Substitutions in a nanobody against a bacterial SET domain protein

The target is a bacterial SET domain-containing protein: MTQARAARSQPPKSKTSSAAASGRRIQVRRSGVHGKGVFALQAIAAGETLIEYTGEIITWPEALRRHPHDPKDPNHTFFFHIDDKHVIDAKVGGNAARWINHACDPNCEADETDDGRVFIKALRDLRPGEELFYDYGLVIDERYTPKLKAEYACHCGSPRCRGTMLAPKR

The starting nanobody, numbered sequentially like the target, is: EVQLVESGGGLVQTGGSLRLSCTASGSISSFLIMGWYRQVPGTQYELVAGIESGGDTFYEDSVKGRFTISRDNAKNTLYLQMNSLKPEDTGMYYCAGYPEPPRSDSWGQGTQVTVSS

All structures here are computed models, so every effect on binding is a prediction rather than a measurement.

The first variant is F58N/Y98D. The nanobody's F58, in CDR2, rests on target P61 and L64, and Y98, in CDR3, also lies against L64. The pair is predicted to impair binding severely, and no reliable pose emerges. Small polar side chains are probably poor cover for this hydrophobic helical surface.

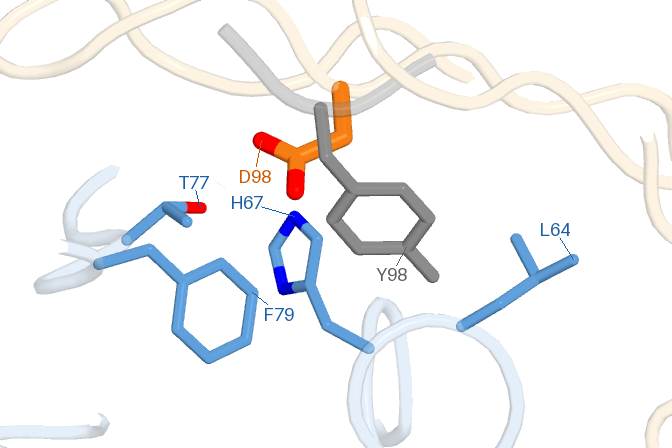
Y98D near target L64, H67, T77 and F79, with the old side chain gray, the new one orange and target residues blue. Throughout, dashed lines are the polar contacts of just the one model drawn; the text counts only contacts that most of the models share.

In S29F/P101G/P102Y, the CDR1 serine being replaced touches target E142, while in CDR3 P101 grazes target F79 and Y136 and P102 sits on Y136. Predicted binding is essentially unchanged, and the starting design remains the incumbent. F29 and G101 only brush the target, and Y102 finds target M165, apparently an even trade.

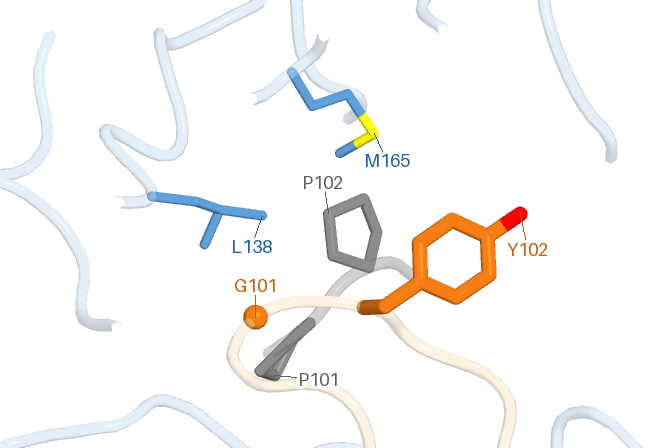
P102Y and P101G near target L138 and M165, with the old binder laid onto the new pose.

Y98M/P101G/P102Y replaces the same prolines together with the tyrosine on target L64. This is predicted to improve binding greatly, and it becomes the incumbent. The nanobody shifts, and M98 reaches target T77 and F79 as well as L64. G101 pairs backbone to backbone with target F79. Y102 settles among target K36, H76, F78, W99 and N101, hydrogen bonding to the K36 backbone. The same proline replacements brought no gain alongside S29F, so the flexible methionine may be what lets the loop seat, with the loss of proline freeing a backbone NH at 101.

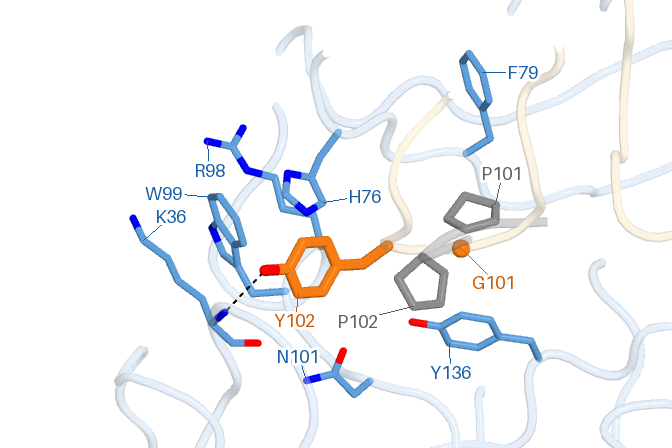
P102Y and P101G with target K36, H76, F79, R98, W99, N101 and Y136.

Next comes S30R/L32M/D56S. In CDR1, S30 contacts target Y152, including through a backbone hydrogen bond, and L32 leans on target H81; D56 in CDR2 skims target W60. The variant is predicted to impair binding. R30 gains a salt bridge to target E151 and M32 spreads to target W60 and D84, but the pose moves, the backbone bond at 30 goes, and S56 has no steady partner. An exposed salt bridge may be too little compensation.

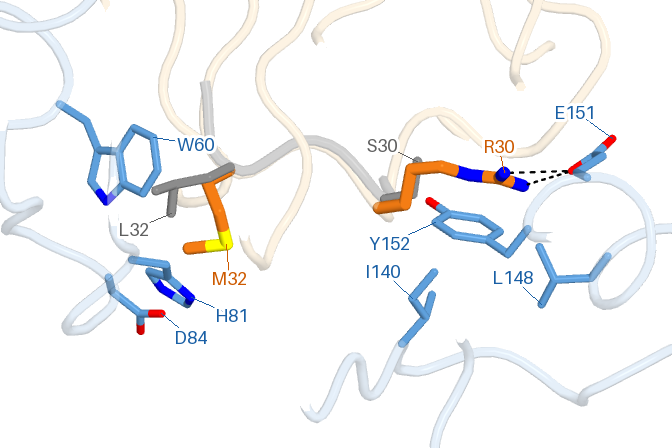
S30R and L32M near target W60, H81, E151 and Y152, with the old binder laid onto the new pose.

S29V/S30Q/E100W removes two serines that hydrogen bond to target Y152, with S29 also bonding to target E142, and a CDR3 glutamate that bonds to the target H81 backbone. The models predict impaired binding. V29 still touches target I140 and Y152, Q30 loses steady contact, and W100 lies on target F80, H81 and Y136. None keeps its hydrogen bonds, which the added nonpolar surface apparently cannot replace.

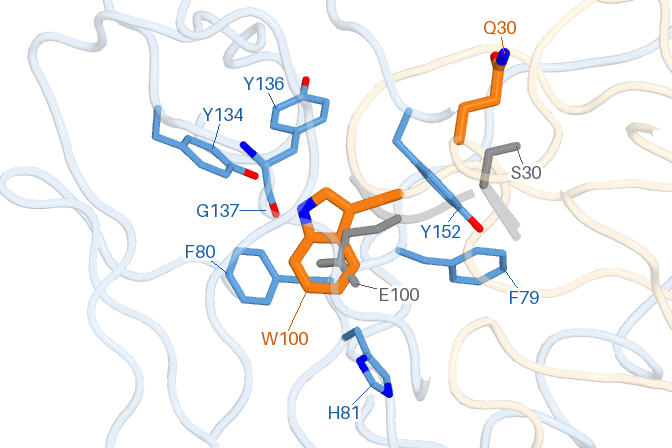
E100W and S30Q with target F80, H81, Y136 and Y152.

S30I/I51L/Y102H changes the serine on target Y152, a CDR2 isoleucine at the edge of target W60, and the tyrosine lodged beside target W99. Binding is predicted to weaken. I30 and L51 behave much like their predecessors, which points to position 102. Histidine keeps target H76, F78 and W99 and bonds to N101, but no longer reaches the K36 backbone, probably because it is shorter.

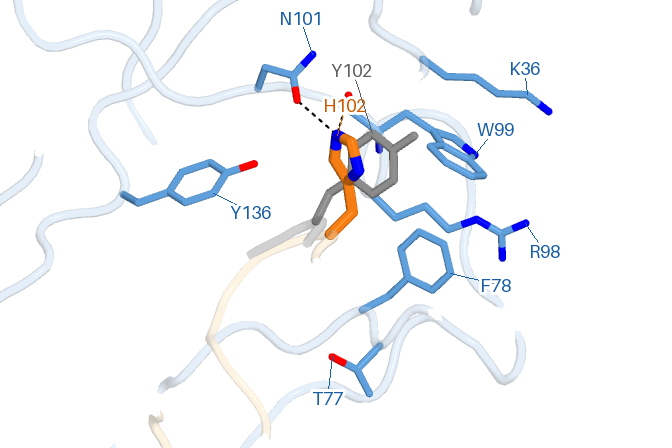
Y102H with target K36, F78, W99, N101 and Y136.

In S27N/D105Y, S27 of CDR1 starts out against target Y152, while D105 of CDR3 lies along target N75 and T77 and hydrogen bonds to the N75 backbone. The predicted impairment is large, with no dependable pose to inspect. A bulky ring may not fit where the aspartate lies, though the two substitutions cannot be separated here.

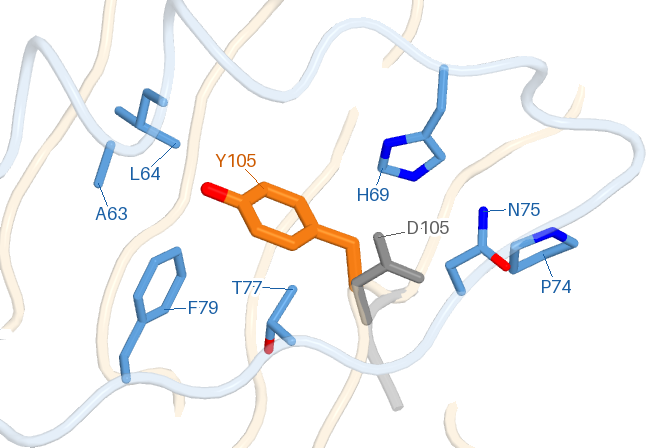
D105Y near target H69, N75 and T77, with the variant laid onto the earlier design's pose.

D56I/E100Y replaces the aspartate skimming target W60 and the glutamate bonded to target H81. It is predicted to impair binding sharply. I56 does sit on W60, but Y100 turns to target L138, I140 and Y152, and the nanobody's G101 loses its pairing with target F79. The ring seems to draw CDR3 away from that strand.

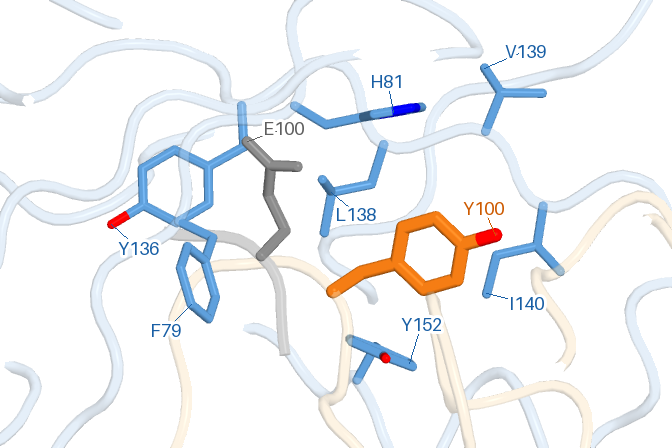
E100Y with target F79, H81, L138, I140 and Y152.

S27L/S29Y/I51F enlarges two serines on target Y152 and the isoleucine near target W60. Predicted binding falls steeply. The pose shifts, with L27 moving to target K147 and L148, Y29 keeping only E142, and F51 hardly reaching L64. Nanobody L32 also leaves target H81, suggesting that the combined bulk dislodges CDR1.

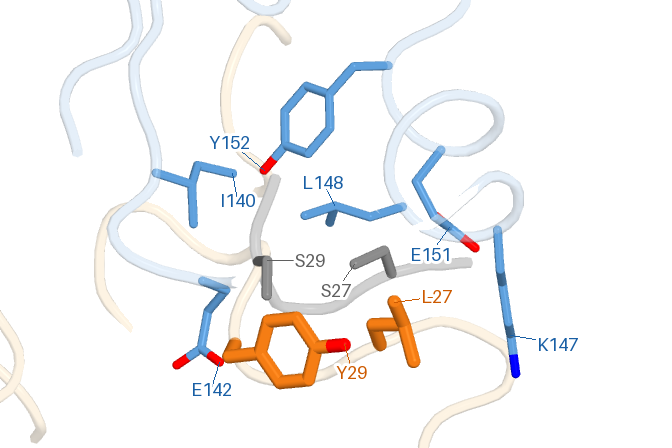
S27L and S29Y with target I140, E142, K147, L148 and Y152.

I33S/T57R/E100K alters a CDR1 isoleucine on target W60 and L64, a CDR2 threonine just touching W60, and the glutamate at target H81. This too is predicted to impair binding. In a shifted pose, S33 keeps the same neighbors and R57 adds nothing, while K100 abandons H81 for the backbone of target V139. Both that departure and the smaller hydrophobic surface at 33 could contribute.

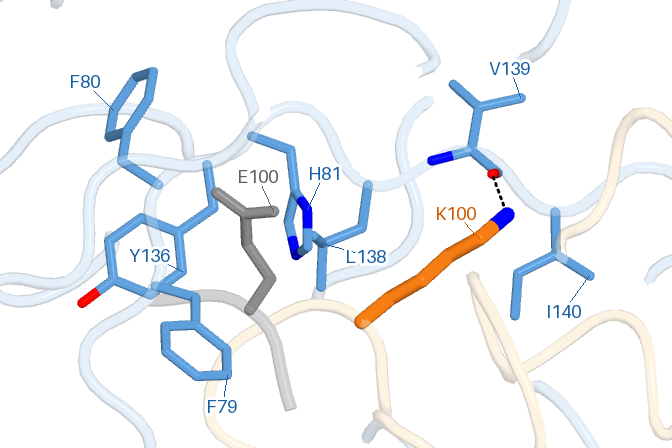
E100K with target F80, H81, V139 and I140.

S30E/E52A replaces the serine bonded to target Y152 and a CDR2 glutamate lying on target W60. The pair is predicted to improve binding and takes over as the incumbent. E30 has no lasting contact, A52 stays on W60, and nanobody D56 and E100 settle onto target W60 and F80, respectively. The contacts do not clearly explain the gain, though removing a charge beside the tryptophan may help.

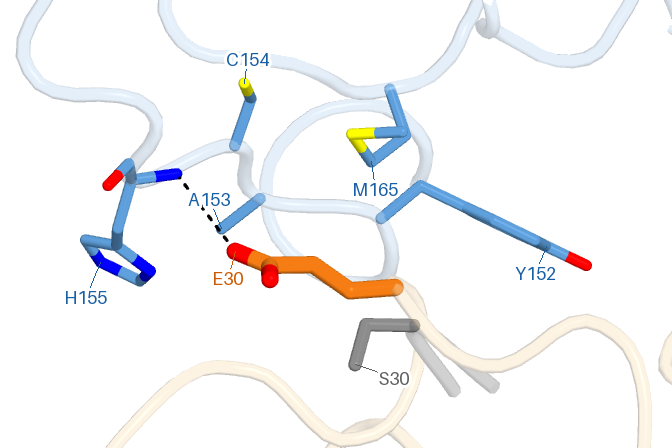
S30E near target Y152, A153, H155 and M165.

In E30A/F58L/R103K, the glutamate has no steady partner, F58 covers target W60 and P61, and CDR3's R103 lies on target Y136 while its backbone bonds to target T77. Weaker binding is predicted. A30 picks up target L138 and Y152, and L58 adds target R65, but K103 loses the T77 bonds while reaching target M165. Loosening the loop's backbone attachment is a plausible cause.

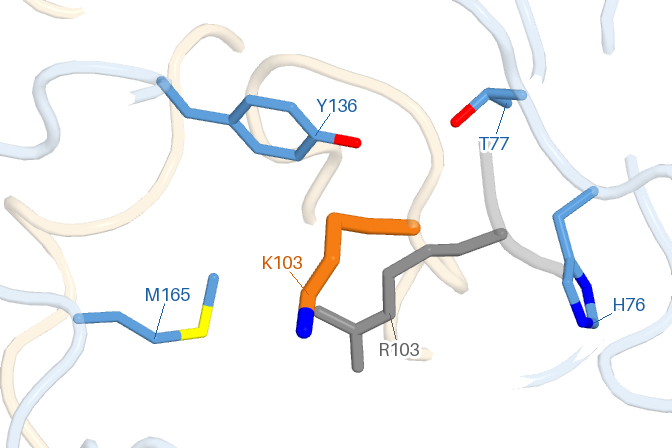
R103K with target H76, T77, Y136 and M165.

S29F/D105Y replaces a serine on target Y152 and the aspartate now bonded to target H69 and N75. The variant is predicted to impair binding. The nanobody shifts, F29 moves to target E142 and L148, and Y105 retains only H69, without a hydrogen bond. Tyrosine seems unable to reproduce the aspartate's close polar fit.

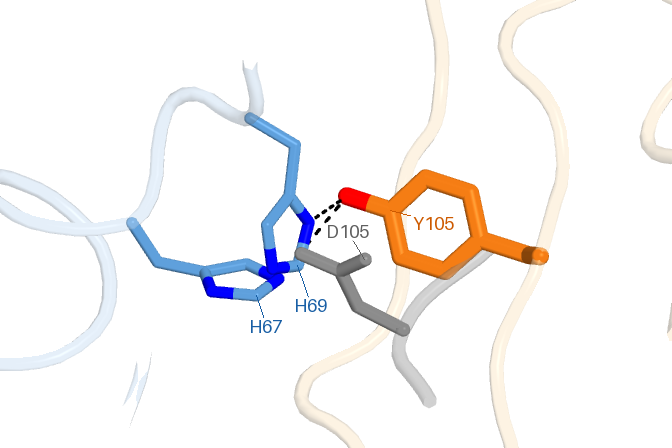
D105Y near target H67 and H69, with the old binder laid onto the new pose.

E30F/G101Y puts rings in place of the unengaged glutamate and the glycine paired with target F79. Predicted binding stays about level, and the incumbent stands. F30 restores the backbone bond to target Y152. Y101 keeps the F79 pairing and lies among target F80, Y134, Y136 and L138, but nanobody Y102 loses its backbone bond to Y136. There is evidently room for a ring, although the new contacts yield no clear gain.

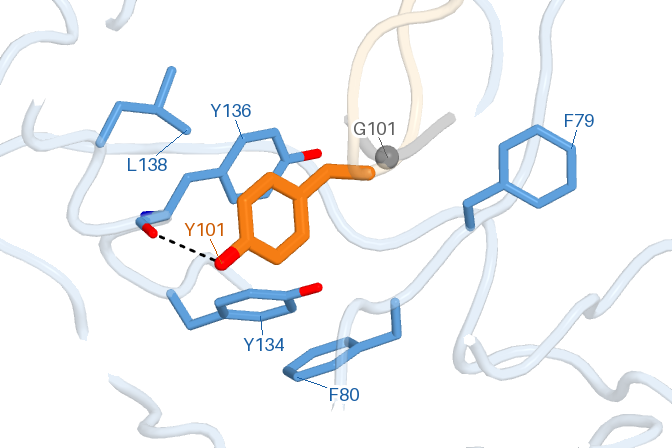
G101Y with target F79, F80, Y134, Y136 and L138.

M98L/D105Y exchanges the methionine on target L64, H67 and F79 along with the aspartate at target H69 and N75. It is predicted to impair binding heavily. The pose changes and L98 keeps only F79, while Y105 takes over L64 and H67 and forfeits its hydrogen bonds. The ring appears to intrude on the methionine's site, and nanobody A52 and D56 come off target W60.

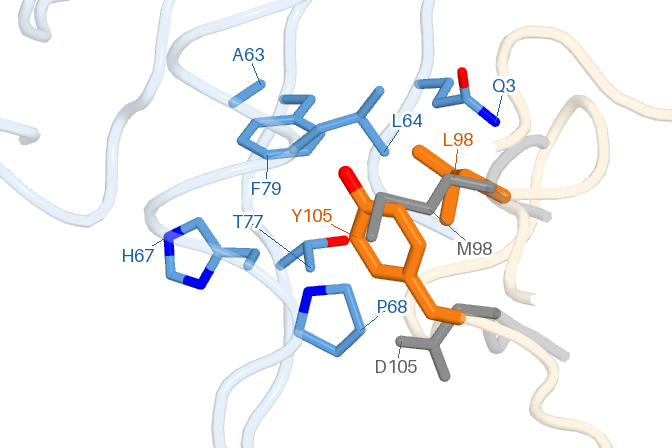
D105Y and M98L near target L64, H67, T77 and F79, with the old binder laid onto the new pose.

E30T/G101I again replaces the free glutamate and the glycine on target F79. Little change in binding is predicted, so neither is kept. T30 hydrogen bonds to target Y152, and I101 preserves the F79 pairing while touching target F80 and Y136. The loss of nanobody Y102's backbone bond to Y136 may offset these additions.

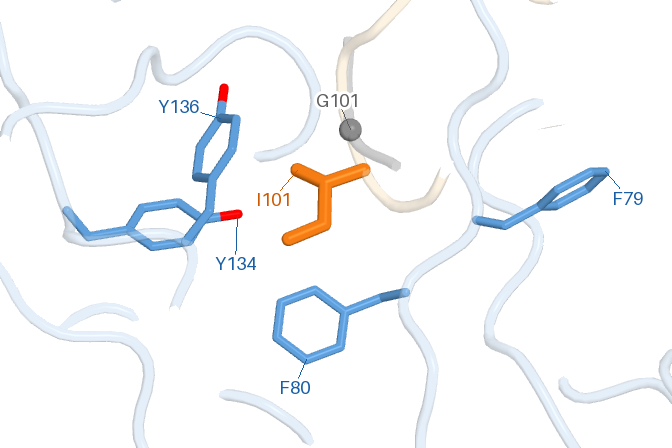
G101I with target F79, F80, Y134 and Y136.

S27N/E30F/G101F changes those same two positions and a serine that now only grazes target Y152 and A153. It is predicted to improve binding and becomes the incumbent. N27 hydrogen bonds to target E142 and touches L148, and F30 lies on Y152. F101 fits among target F80, Y134, Y136 and L138, with backbone bonds to T77 and F79. Since E30F/G101Y was neutral, the advantage probably comes from the asparagine, from having no hydroxyl in this largely nonpolar site, or from both.

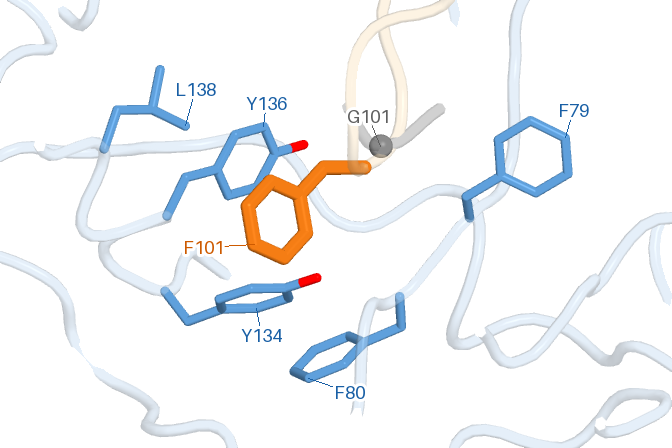
G101F with target F79, F80, Y134, Y136 and L138.

That variant is the best of the run. It carries S27N/S30F/E52A/Y98M/P101F/P102Y relative to the start, has a confidently modeled interface, and is predicted to bind far better: EVQLVESGGGLVQTGGSLRLSCTASGNISFFLIMGWYRQVPGTQYELVAGIASGGDTFYEDSVKGRFTISRDNAKNTLYLQMNSLKPEDTGMYYCAGMPEFYRSDSWGQGTQVTVSS

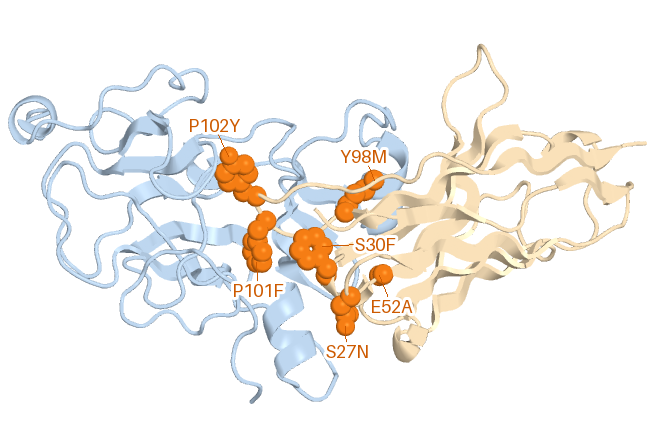
The final complex, with the target pale blue, the binder pale orange and side chains that differ from the start as orange spheres.

The predictions favor a binder whose CDR3 backbone runs along target N75, T77 and F79, with side chains that preserve this pairing. That means flexible methionine at 98 against target L64 and F79, glutamate at 100 for target H81, phenylalanine at 101 among target F80, Y134 and Y136, and tyrosine at 102, long enough to reach the target K36 backbone. Arginine at 103 and aspartate at 105 complete the stretch. On the target helix bearing W60, P61 and L64, the models favor hydrophobic cover from nanobody I33, L47, A52 and F58, with framework E60 pairing with target R65. CDR1 is more tolerant, and the best design has asparagine at 27 toward target E142, serine at 29 and phenylalanine at 30 on target Y152.

The changes to avoid are tyrosine at 105, aromatics or lysine at 100, histidine at 102, small polar residues at 58 and 98 together, and bulk at 27 and 29 together. Each was tried only in combination, so the case is firmest at 100 and 105, where predicted binding suffered repeatedly. Extra contacts seldom help in these models when they cost CDR3 its hydrogen bonds to the target backbone.